# An antibody against the strands and C-terminus of ribosomal protein uS17

The target, small ribosomal subunit protein uS17 from the Patescibacteria group, ends in an isoleucine that offers a binder both a hydrophobic side chain and a backbone to hydrogen-bond with. An antibody Fv covers this residue and the neighbouring strands. All structures and binding effects here are computed rather than measured, so they may be mistaken.

Target sequence: MSKVSTAATTEQPKIGGRQFNGTVVSDKNDKTIVVKVESIKQHPKYHKRYTVSRRFKVHDEKNEYHVGDKVVFVECRPLSRDKRWRVSHKI

Starting design: VH: QVQLVESGGVVVQPGGSLRLSCAASGFTISNHYMHWVRQAPGKGLEWVSLITDNRGETHYSDSVKGRFTISRDNSKNSLYLQMNSLRTEDTALYYCAKLVFFITKDDLEDAWGQGTLVTVSS VL: QSVLTQPPSASGTPGQRVTISCSGSSADILLPFVNWYQHLPGTAPKLLIYSNNYRPSGVPDRFSGSKSGTSASLAISGLQSEDEADYYCAAYLRYGRYVFGGGTKLTVL

Modelled complex:
Amino acid sequence: MSKVSTAATTEQPKIGGRQFNGTVVSDKNDKTIVVKVESIKQHPKYHKRYTVSRRFKVHDEKNEYHVGDKVVFVECRPLSRDKRWRVSHKI
Amino acid sequence: QVQLVESGGVVVQPGGSLRLSCAASGFTISNHYMHWVRQAPGKGLEWVSLITDNRGETHYSDSVKGRFTISRDNSKNSLYLQMNSLRTEDTALYYCAKLVFFITKDDLEDAWGQGTLVTVSS
Amino acid sequence: QSVLTQPPSASGTPGQRVTISCSGSSADILLPFVNWYQHLPGTAPKLLIYSNNYRPSGVPDRFSGSKSGTSASLAISGLQSEDEADYYCAAYLRYGRYVFGGGTKLTVL
Repeated sequence: MSKVSTAATTEQPKIGGRQFNGTVVSDKNDKTIVVKVESIKQHPKYHKRYTVSRRFKVHDEKNEYHVGDKVVFVECRPLSRDKRWRVSHKI
Repeated sequence: QVQLVESGGVVVQPGGSLRLSCAASGFTISNHYMHWVRQAPGKGLEWVSLITDNRGETHYSDSVKGRFTISRDNSKNSLYLQMNSLRTEDTALYYCAKLVFFITKDDLEDAWGQGTLVTVSS
Repeated sequence: QSVLTQPPSASGTPGQRVTISCSGSSADILLPFVNWYQHLPGTAPKLLIYSNNYRPSGVPDRFSGSKSGTSASLAISGLQSEDEADYYCAAYLRYGRYVFGGGTKLTVL
């Protein structure tokens, strides 16, 4: 008796835009956190792996996320300001 | 050398209690999310619980919530699982683990113990 | 039942490419980043892929991962007899929970 479902027949609603995960490194500003996202790169000639990081300003409407939290955040469209990311959830 | 060693698995009766221990060496457990994962005989891997890094937040699978408590002792670099109101379906090999969730420079490798066997039987 | 659904078995012959799927059973699962584990009975699970498509040091490049929407896939190219094992996807869910898929037993024929 297989528990395997056939291939998903109905596409679930997609979260709009890109999503990232990272660690909150600043929560000092009202409704805004800074999240550090790390990626692995490989040197094209020597094949050595190394880590690079990028920081994102992410909207936190309720000021509920704090330095050290691990979060998933998503791109959002309706902002008329410089912020284009909002927290999806904490891990 | 990173190492996790579980202990405390024994045969115990339904309704009983048991505390599992996991001694860590080669890294500081309070800097990482630490997990318990179990595998019942003939079944797949099941996540049981985690405790976050220095903030110490705890989370549980629905199957154990209210019965099990994860904790750690930073001075002994050790992780614990207090298991109460044990049921026969809690019979499993219990692993202590440091699991990679996403990329950080300090957390690129898993660490797993070899597991400790808990048998809940009359 | 696991929130992540995998086929219970898969098979291939040496040299072939095999894929193992992992799909969410609810909308909440489409958010997580997916890890893949190889598990041989009597040993600890081994991480093959993390964060959808990154390969830890020491894992052969014939293992690869991908994710699209609510579905993730592990691909094993150049299948070898030692690849016969159980394979699990795993993901971080909302509210601090982690979950493993039900597992796929891969047989090399």

Numbering runs sequentially along each chain and follows no antibody convention.

## The CDR3 loops and their neighbours

The first variant combines heavy-chain Phe102Met with light-chain Arg94Lys. The phenylalanine lies against target Asn21, Gly22, Lys70 and Ile91, and the arginine against target His89. With both substitutions in place, predicted binding is stronger than for the starting design, and this becomes the working design.

The methionine keeps all those partners but Ile91, the lysine stays on His89, and light-chain Tyr50 leaves target Ile40. A flexible side chain may fit the strand surface better than a ring, though neither substitution is tested alone.

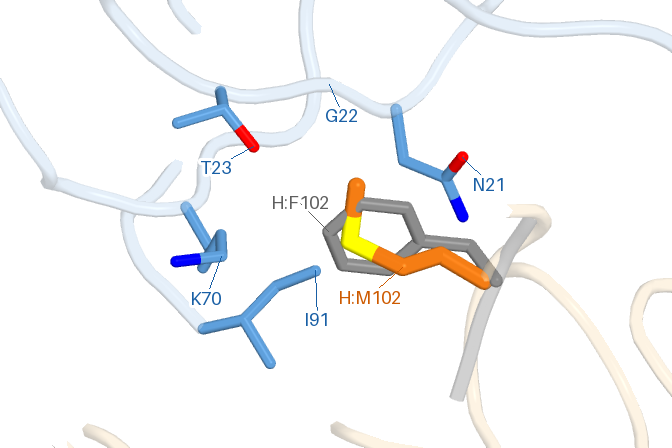
Heavy-chain Phe102Met, with the old side chain gray, the new one orange, and target Asn21, Gly22, Lys70 and Ile91 among the residues in blue. Here and below, any dashes link polar atoms that lie close in one sampled model; a bond that most other predictions lack is treated as absent in the text.

Heavy-chain Glu57Thr and Lys105Pro come next. The glutamate forms a salt bridge with target Lys90, and the lysine's backbone hydrogen-bonds to target Glu38. The variant is predicted to underperform the working design badly. No reliable pose emerges; both polar links are plausibly at risk, but their shares cannot be separated.

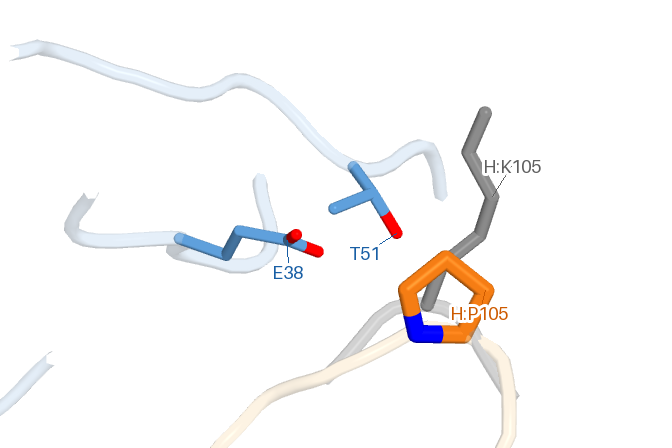
Heavy-chain Lys105Pro beside target Glu38 and Thr51.

Heavy-chain Met102His and light-chain Phe33His replace residues that share target Asn21. The methionine also contacts target Gly22 and Lys70, and the phenylalanine target Phe20 and Val72. Once the histidines are introduced, the antibody becomes a far weaker predicted binder, with no well-defined placement. This surface may prefer nonpolar cover at one or both positions.

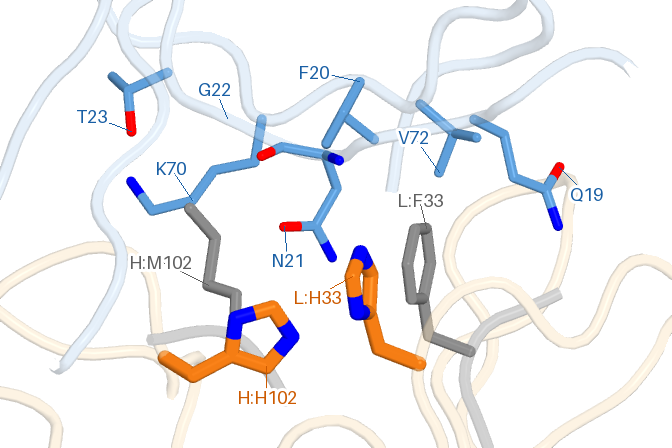
Heavy-chain Met102His and light-chain Phe33His with target Phe20, Asn21, Gly22, Lys70 and Val72.

Heavy-chain Phe101His and Thr104Phe change a ring resting on target Lys70 and Ile91 and a threonine grazing target Glu38. Computed binding is sharply reduced, and the pose is uncertain. Lost hydrophobic packing at 101 or crowding at 104 could be responsible.

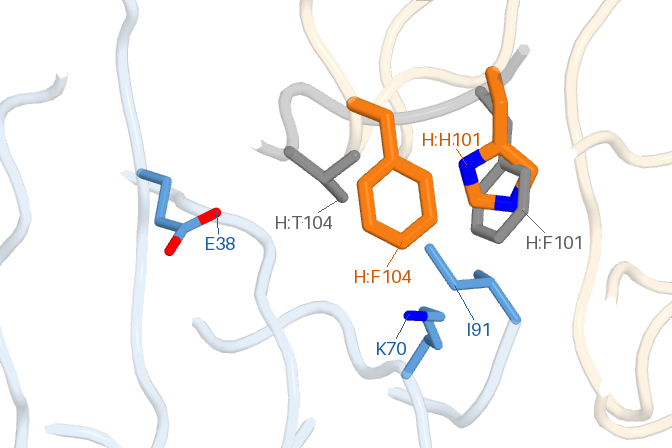
Heavy-chain Phe101His and Thr104Phe with target Glu38, Lys70 and Ile91.

Light-chain Leu93Asp alters a residue that only brushes target His89. With it in place, predicted binding is stronger than for the working design, and the substitution is carried forward. The aspartate is just as peripheral, while heavy-chain Arg55 gains contact with target Gly68. A negative charge might suit the basic end of the target, but the local contacts do not explain the gain.

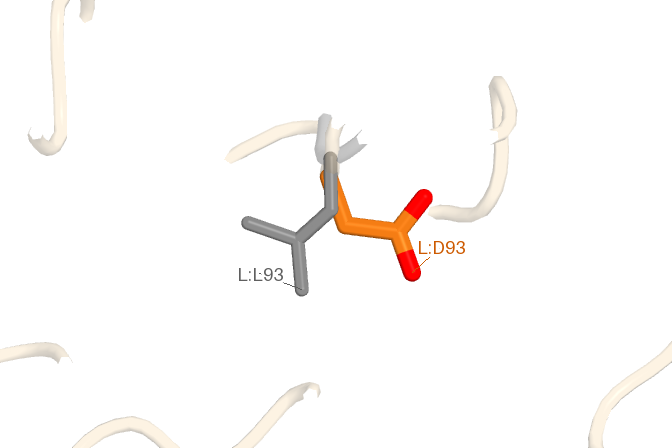
Light-chain Leu93Asp, with no target residue near enough to draw.

Heavy-chain Ile103Phe enlarges a side chain seated on target Glu38, Ser39 and Ile40. The modelled variant falls far short of the working design. The ring only skims Glu38, heavy-chain Leu108 meets Ile40, and heavy-chain Arg55 loses target Gly68. The seat probably accommodates a compact, branched side chain better than an aromatic one.

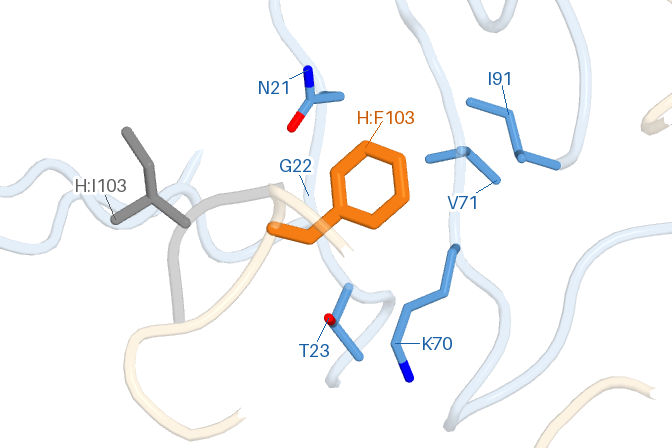
Heavy-chain Ile103Phe, with the old binder superposed on the new pose, near target Asn21, Gly22, Thr23, Lys70 and Ile91.

## The CDR1 and CDR2 loops and the Glu38 contact

Heavy-chain Tyr33Gln is paired with light-chain Ile29Leu. The tyrosine lies on target Lys70 and Ile91 and hydrogen-bonds to the Ile91 backbone, whereas light-chain Ile29 has no lasting target contact. With the pair introduced, the antibody is expected to become a much weaker binder.

Neither new residue holds on to the target, and heavy-chain Arg55 again leaves target Gly68. Losing the tyrosine's ring and hydrogen bond seems the likelier cause, though an indirect light-chain effect remains possible.

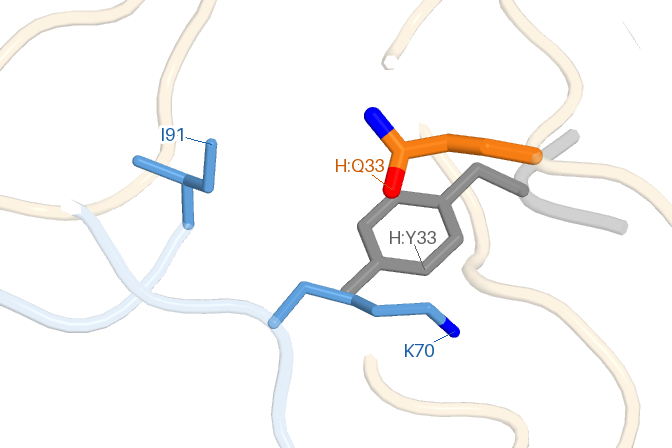
Heavy-chain Tyr33Gln beside target Lys70 and Ile91.

Heavy-chain Arg55Tyr and light-chain Arg55Thr remove an arginine from each chain. The heavy-chain one contacts target Gly68 and forms a salt bridge with Asp69, close to Lys90. The light-chain one makes a backbone hydrogen bond to target Arg49, despite their like charges. Predicted binding drops steeply.

The threonine preserves the backbone bond, but the tyrosine merely grazes target Val67 and Asp69. That suggests the missing salt bridge matters, without isolating it.

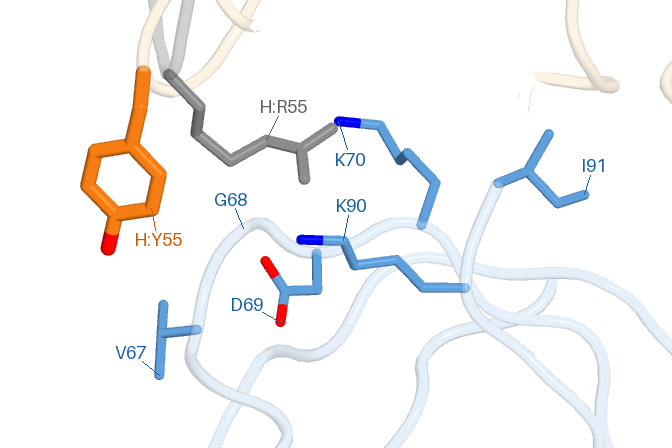
Heavy-chain Arg55Tyr with target Val67, Gly68, Asp69 and Lys90.

Light-chain Leu30Ile reshapes a side chain with no persistent target contact. Computed binding is about the same as for the working design, which keeps its leucine. The isoleucine finds no partner either, presumably why the exchange matters little.

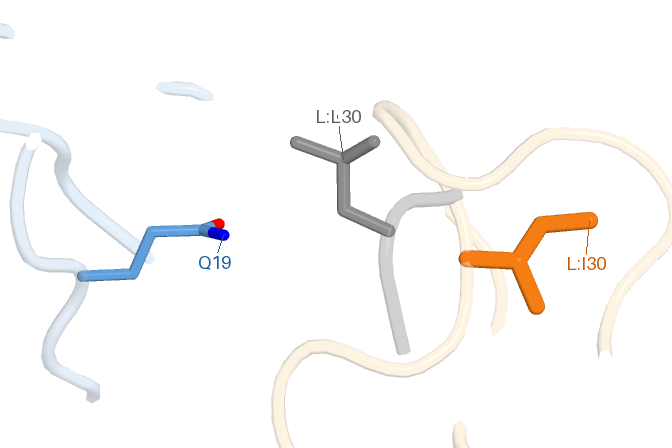
Light-chain Leu30Ile near target Gln19.

Heavy-chain Lys105Pro now appears alone, replacing a lysine that rests on target Thr51 and bonds through its backbone to target Glu38. The variant is predicted to underperform the working design by a wide margin, and it cannot be placed reliably. Proline lacks an amide hydrogen and restricts the backbone, either of which could unsettle the loop in this sequence context.

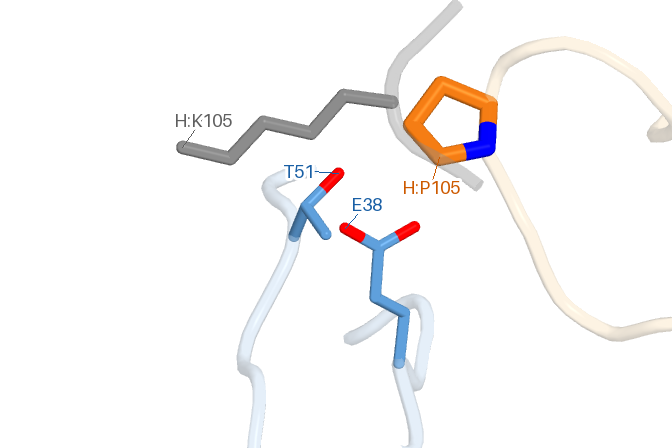
Heavy-chain Lys105Pro with target Glu38 and Thr51.

Heavy-chain Asp53Tyr replaces the salt-bridge partner of target Lys70. Once it is introduced, the antibody becomes a far weaker binder in the prediction, with no dependable pose. A bulky neutral ring cannot pair with the lysine's charge and may also crowd it.

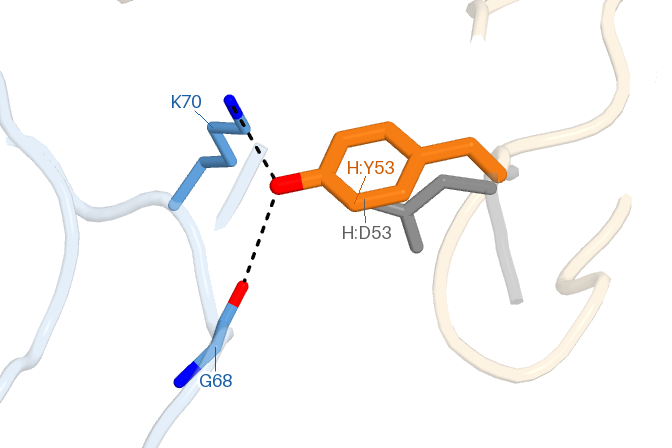
Heavy-chain Asp53Tyr beside target Gly68 and Lys70.

Heavy-chain Ser30Arg adds charge where the serine has no stable hold on the target. Predicted binding is essentially unchanged, and the substitution is not kept. The arginine also stays unengaged, probably facing solvent.

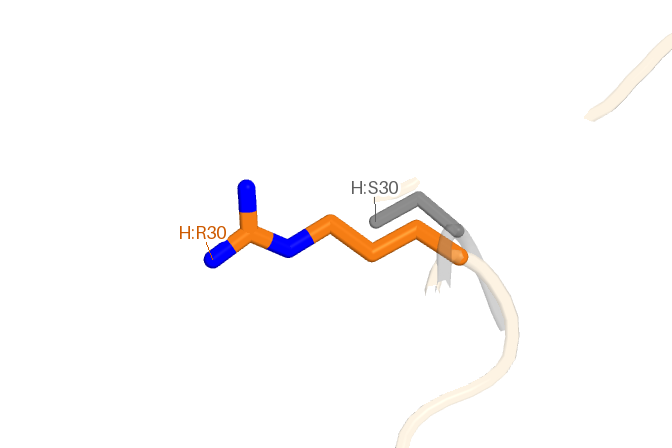
Heavy-chain Ser30Arg, with no target residue near enough to draw.

## The light chain around target His89 and Ile91

Light-chain Tyr92His changes a ring lying against target Ile91. With histidine in place, predicted binding is stronger, and this variant becomes the working design. The Ile91 contact persists. A smaller ring may fit more comfortably at the chain's end, although no new interaction accounts for the improvement.

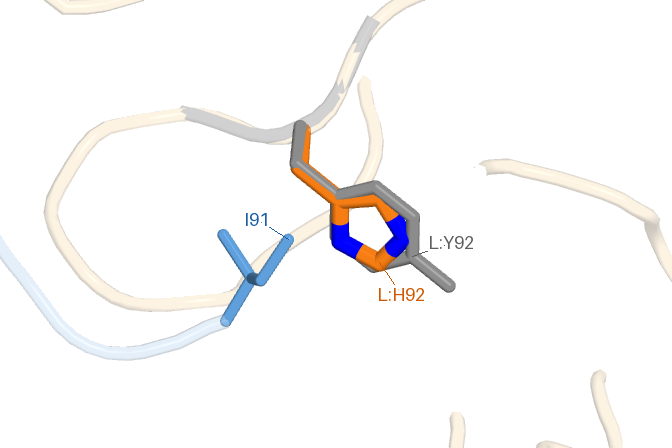
Light-chain Tyr92His against target Ile91.

Light-chain Leu30Ile returns in this background, where the leucine lightly touches target Ser88 and His89. The modelled variant matches the working design and is not adopted. Isoleucine gives up those glancing contacts, so they seem to contribute little.

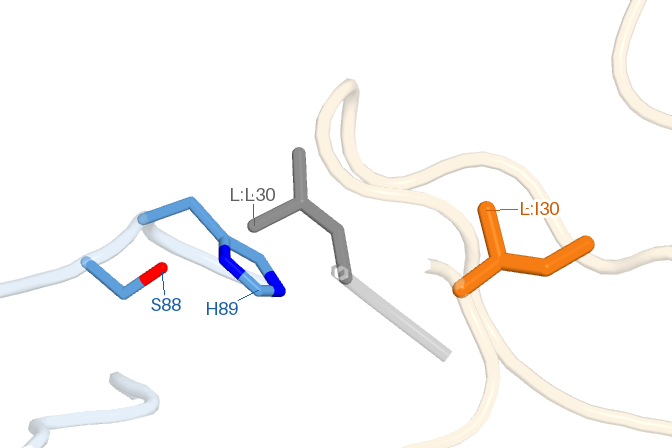
Light-chain Leu30Ile near target Ser88 and His89.

Light-chain Tyr95Glu replaces a ring with no regular target partner. The antibody becomes neither a tighter nor a weaker predicted binder, and the tyrosine stays. The glutamate likewise remains out of contact, and heavy-chain Lys105 loses its packing against target Thr51 at no evident cost.

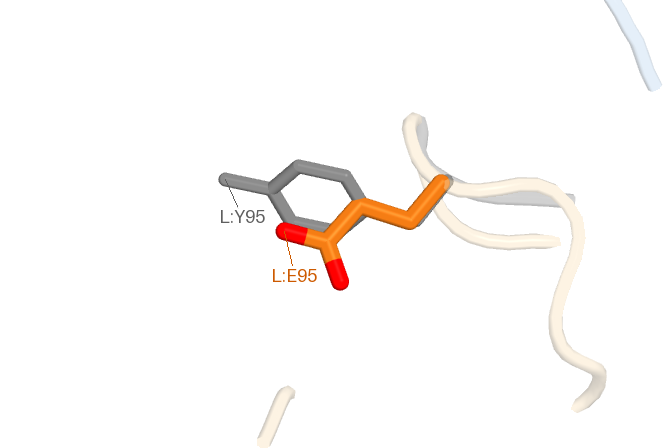
Light-chain Tyr95Glu, with no target residue near enough to draw.

Light-chain Lys94Glu reverses the charge of the side chain lying on target His89. Computed binding is greatly reduced, and no trustworthy pose remains. Arginine and lysine both make this contact, so length, positive charge or both may matter. The preference looks local, since the light chain accepts acids at 93 and 95.

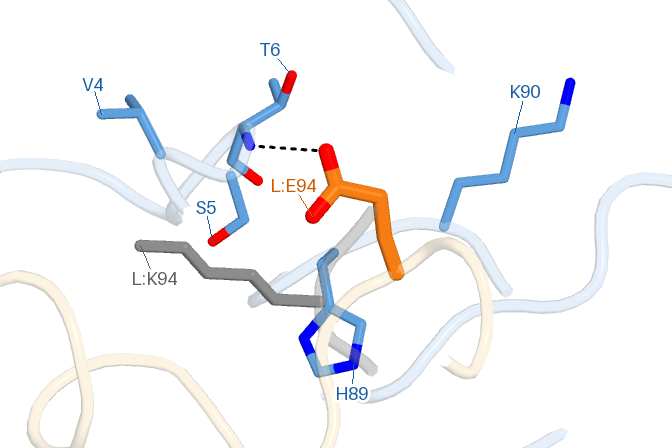
Light-chain Lys94Glu with target His89, Lys90, Val4, Ser5 and Thr6.

## The target strand from Glu38 to Ile40

Heavy-chain Asn54Val accompanies heavy-chain Lys105Pro. The asparagine has no sustained target contact, while the lysine engages target Glu38 and Thr51. With both in place, predicted binding is weaker than for the working design.

The valine stays unengaged, and the proline rests on Glu38 without the hydrogen bond or the Thr51 contact. Heavy-chain Arg55 gains a hydrogen bond to the target Val67 backbone and heavy-chain Leu108 reaches target Ile40, apparently without making up the difference.

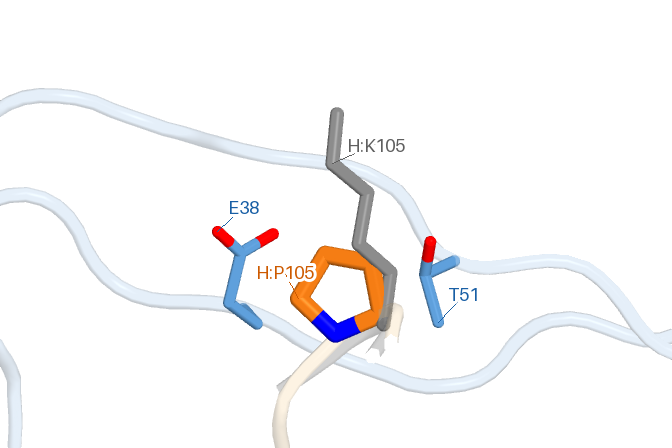
Heavy-chain Lys105Pro near target Glu38 and Thr51.

Heavy-chain Lys105Pro is also combined with light-chain Tyr54Leu. The lysine has the same partners as before, and the tyrosine covers target Ile40. This variant is predicted to match the working design, which stays as it is.

Proline again lies on Glu38, and the leucine scarcely reaches Ile40. The backbone hydrogen bond therefore seems dispensable in some contexts, but the contacts do not explain why proline is tolerated only here.

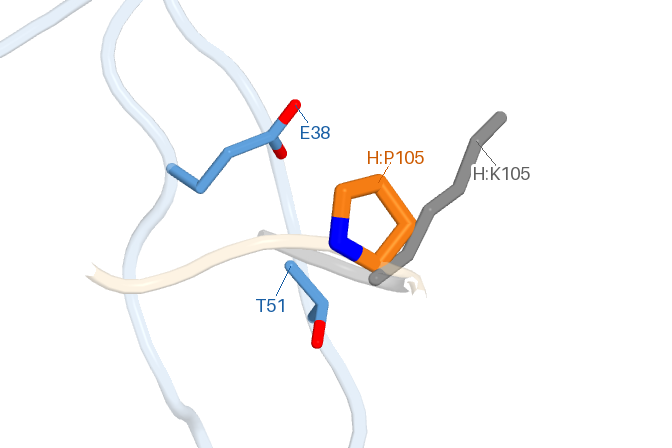
Heavy-chain Lys105Pro alongside target Glu38 and Thr51.

## The whole interface

The best design carries heavy-chain Phe102Met and light-chain Tyr92His, Leu93Asp and Arg94Lys. Its predicted binding is far better than that of the starting design, and its interface is modelled with confidence.

Final design: VH: QVQLVESGGVVVQPGGSLRLSCAASGFTISNHYMHWVRQAPGKGLEWVSLITDNRGETHYSDSVKGRFTISRDNSKNSLYLQMNSLRTEDTALYYCAKLVFMITKDDLEDAWGQGTLVTVSS VL: QSVLTQPPSASGTPGQRVTISCSGSSADILLPFVNWYQHLPGTAPKLLIYSNNYRPSGVPDRFSGSKSGTSASLAISGLQSEDEADYYCAAHDKYGRYVFGGGTKLTVL

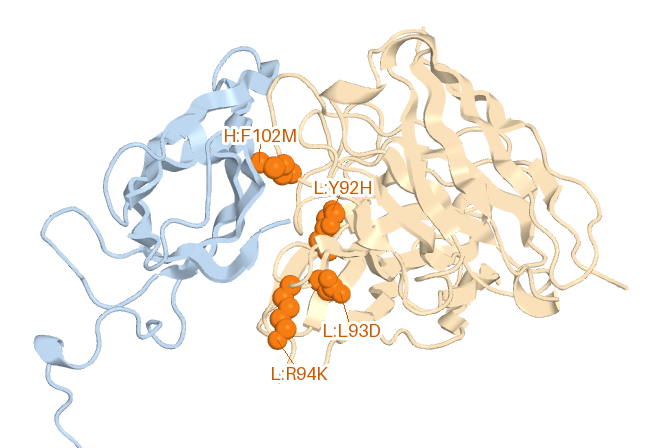
The final complex, with the target pale blue, the binder pale orange and the side chains that differ from the start as orange spheres.

The predictions favor a binder that surrounds target Lys70 and Ile91 with rings: heavy-chain Tyr33 and Phe101 on both, and histidine in preference to tyrosine at light-chain 92 on Ile91. Complementary charges border that patch, with heavy-chain Asp53, Arg55 and Glu57 facing target Lys70, Asp69 and Lys90, though only Asp53 is tested alone.

Along the strands, they favor nonpolar side chains: heavy-chain Met102 and light-chain Phe33 around target Asn21, and compact heavy-chain Ile103 on target Glu38 to Ile40. Target His89 is best served by a long, basic residue at light-chain 94, with aspartate beside it at 93. Position 30 in either chain and light-chain 95 tolerate the substitutions tried.

The predictions argue against aromatic bulk at heavy-chain 53 or 103, glutamate at light-chain 94 and, in most backgrounds, proline at heavy-chain 105. On the weaker evidence of paired substitutions, they also discourage more polar replacements at heavy-chain 33, 101 and 102 and light-chain 33.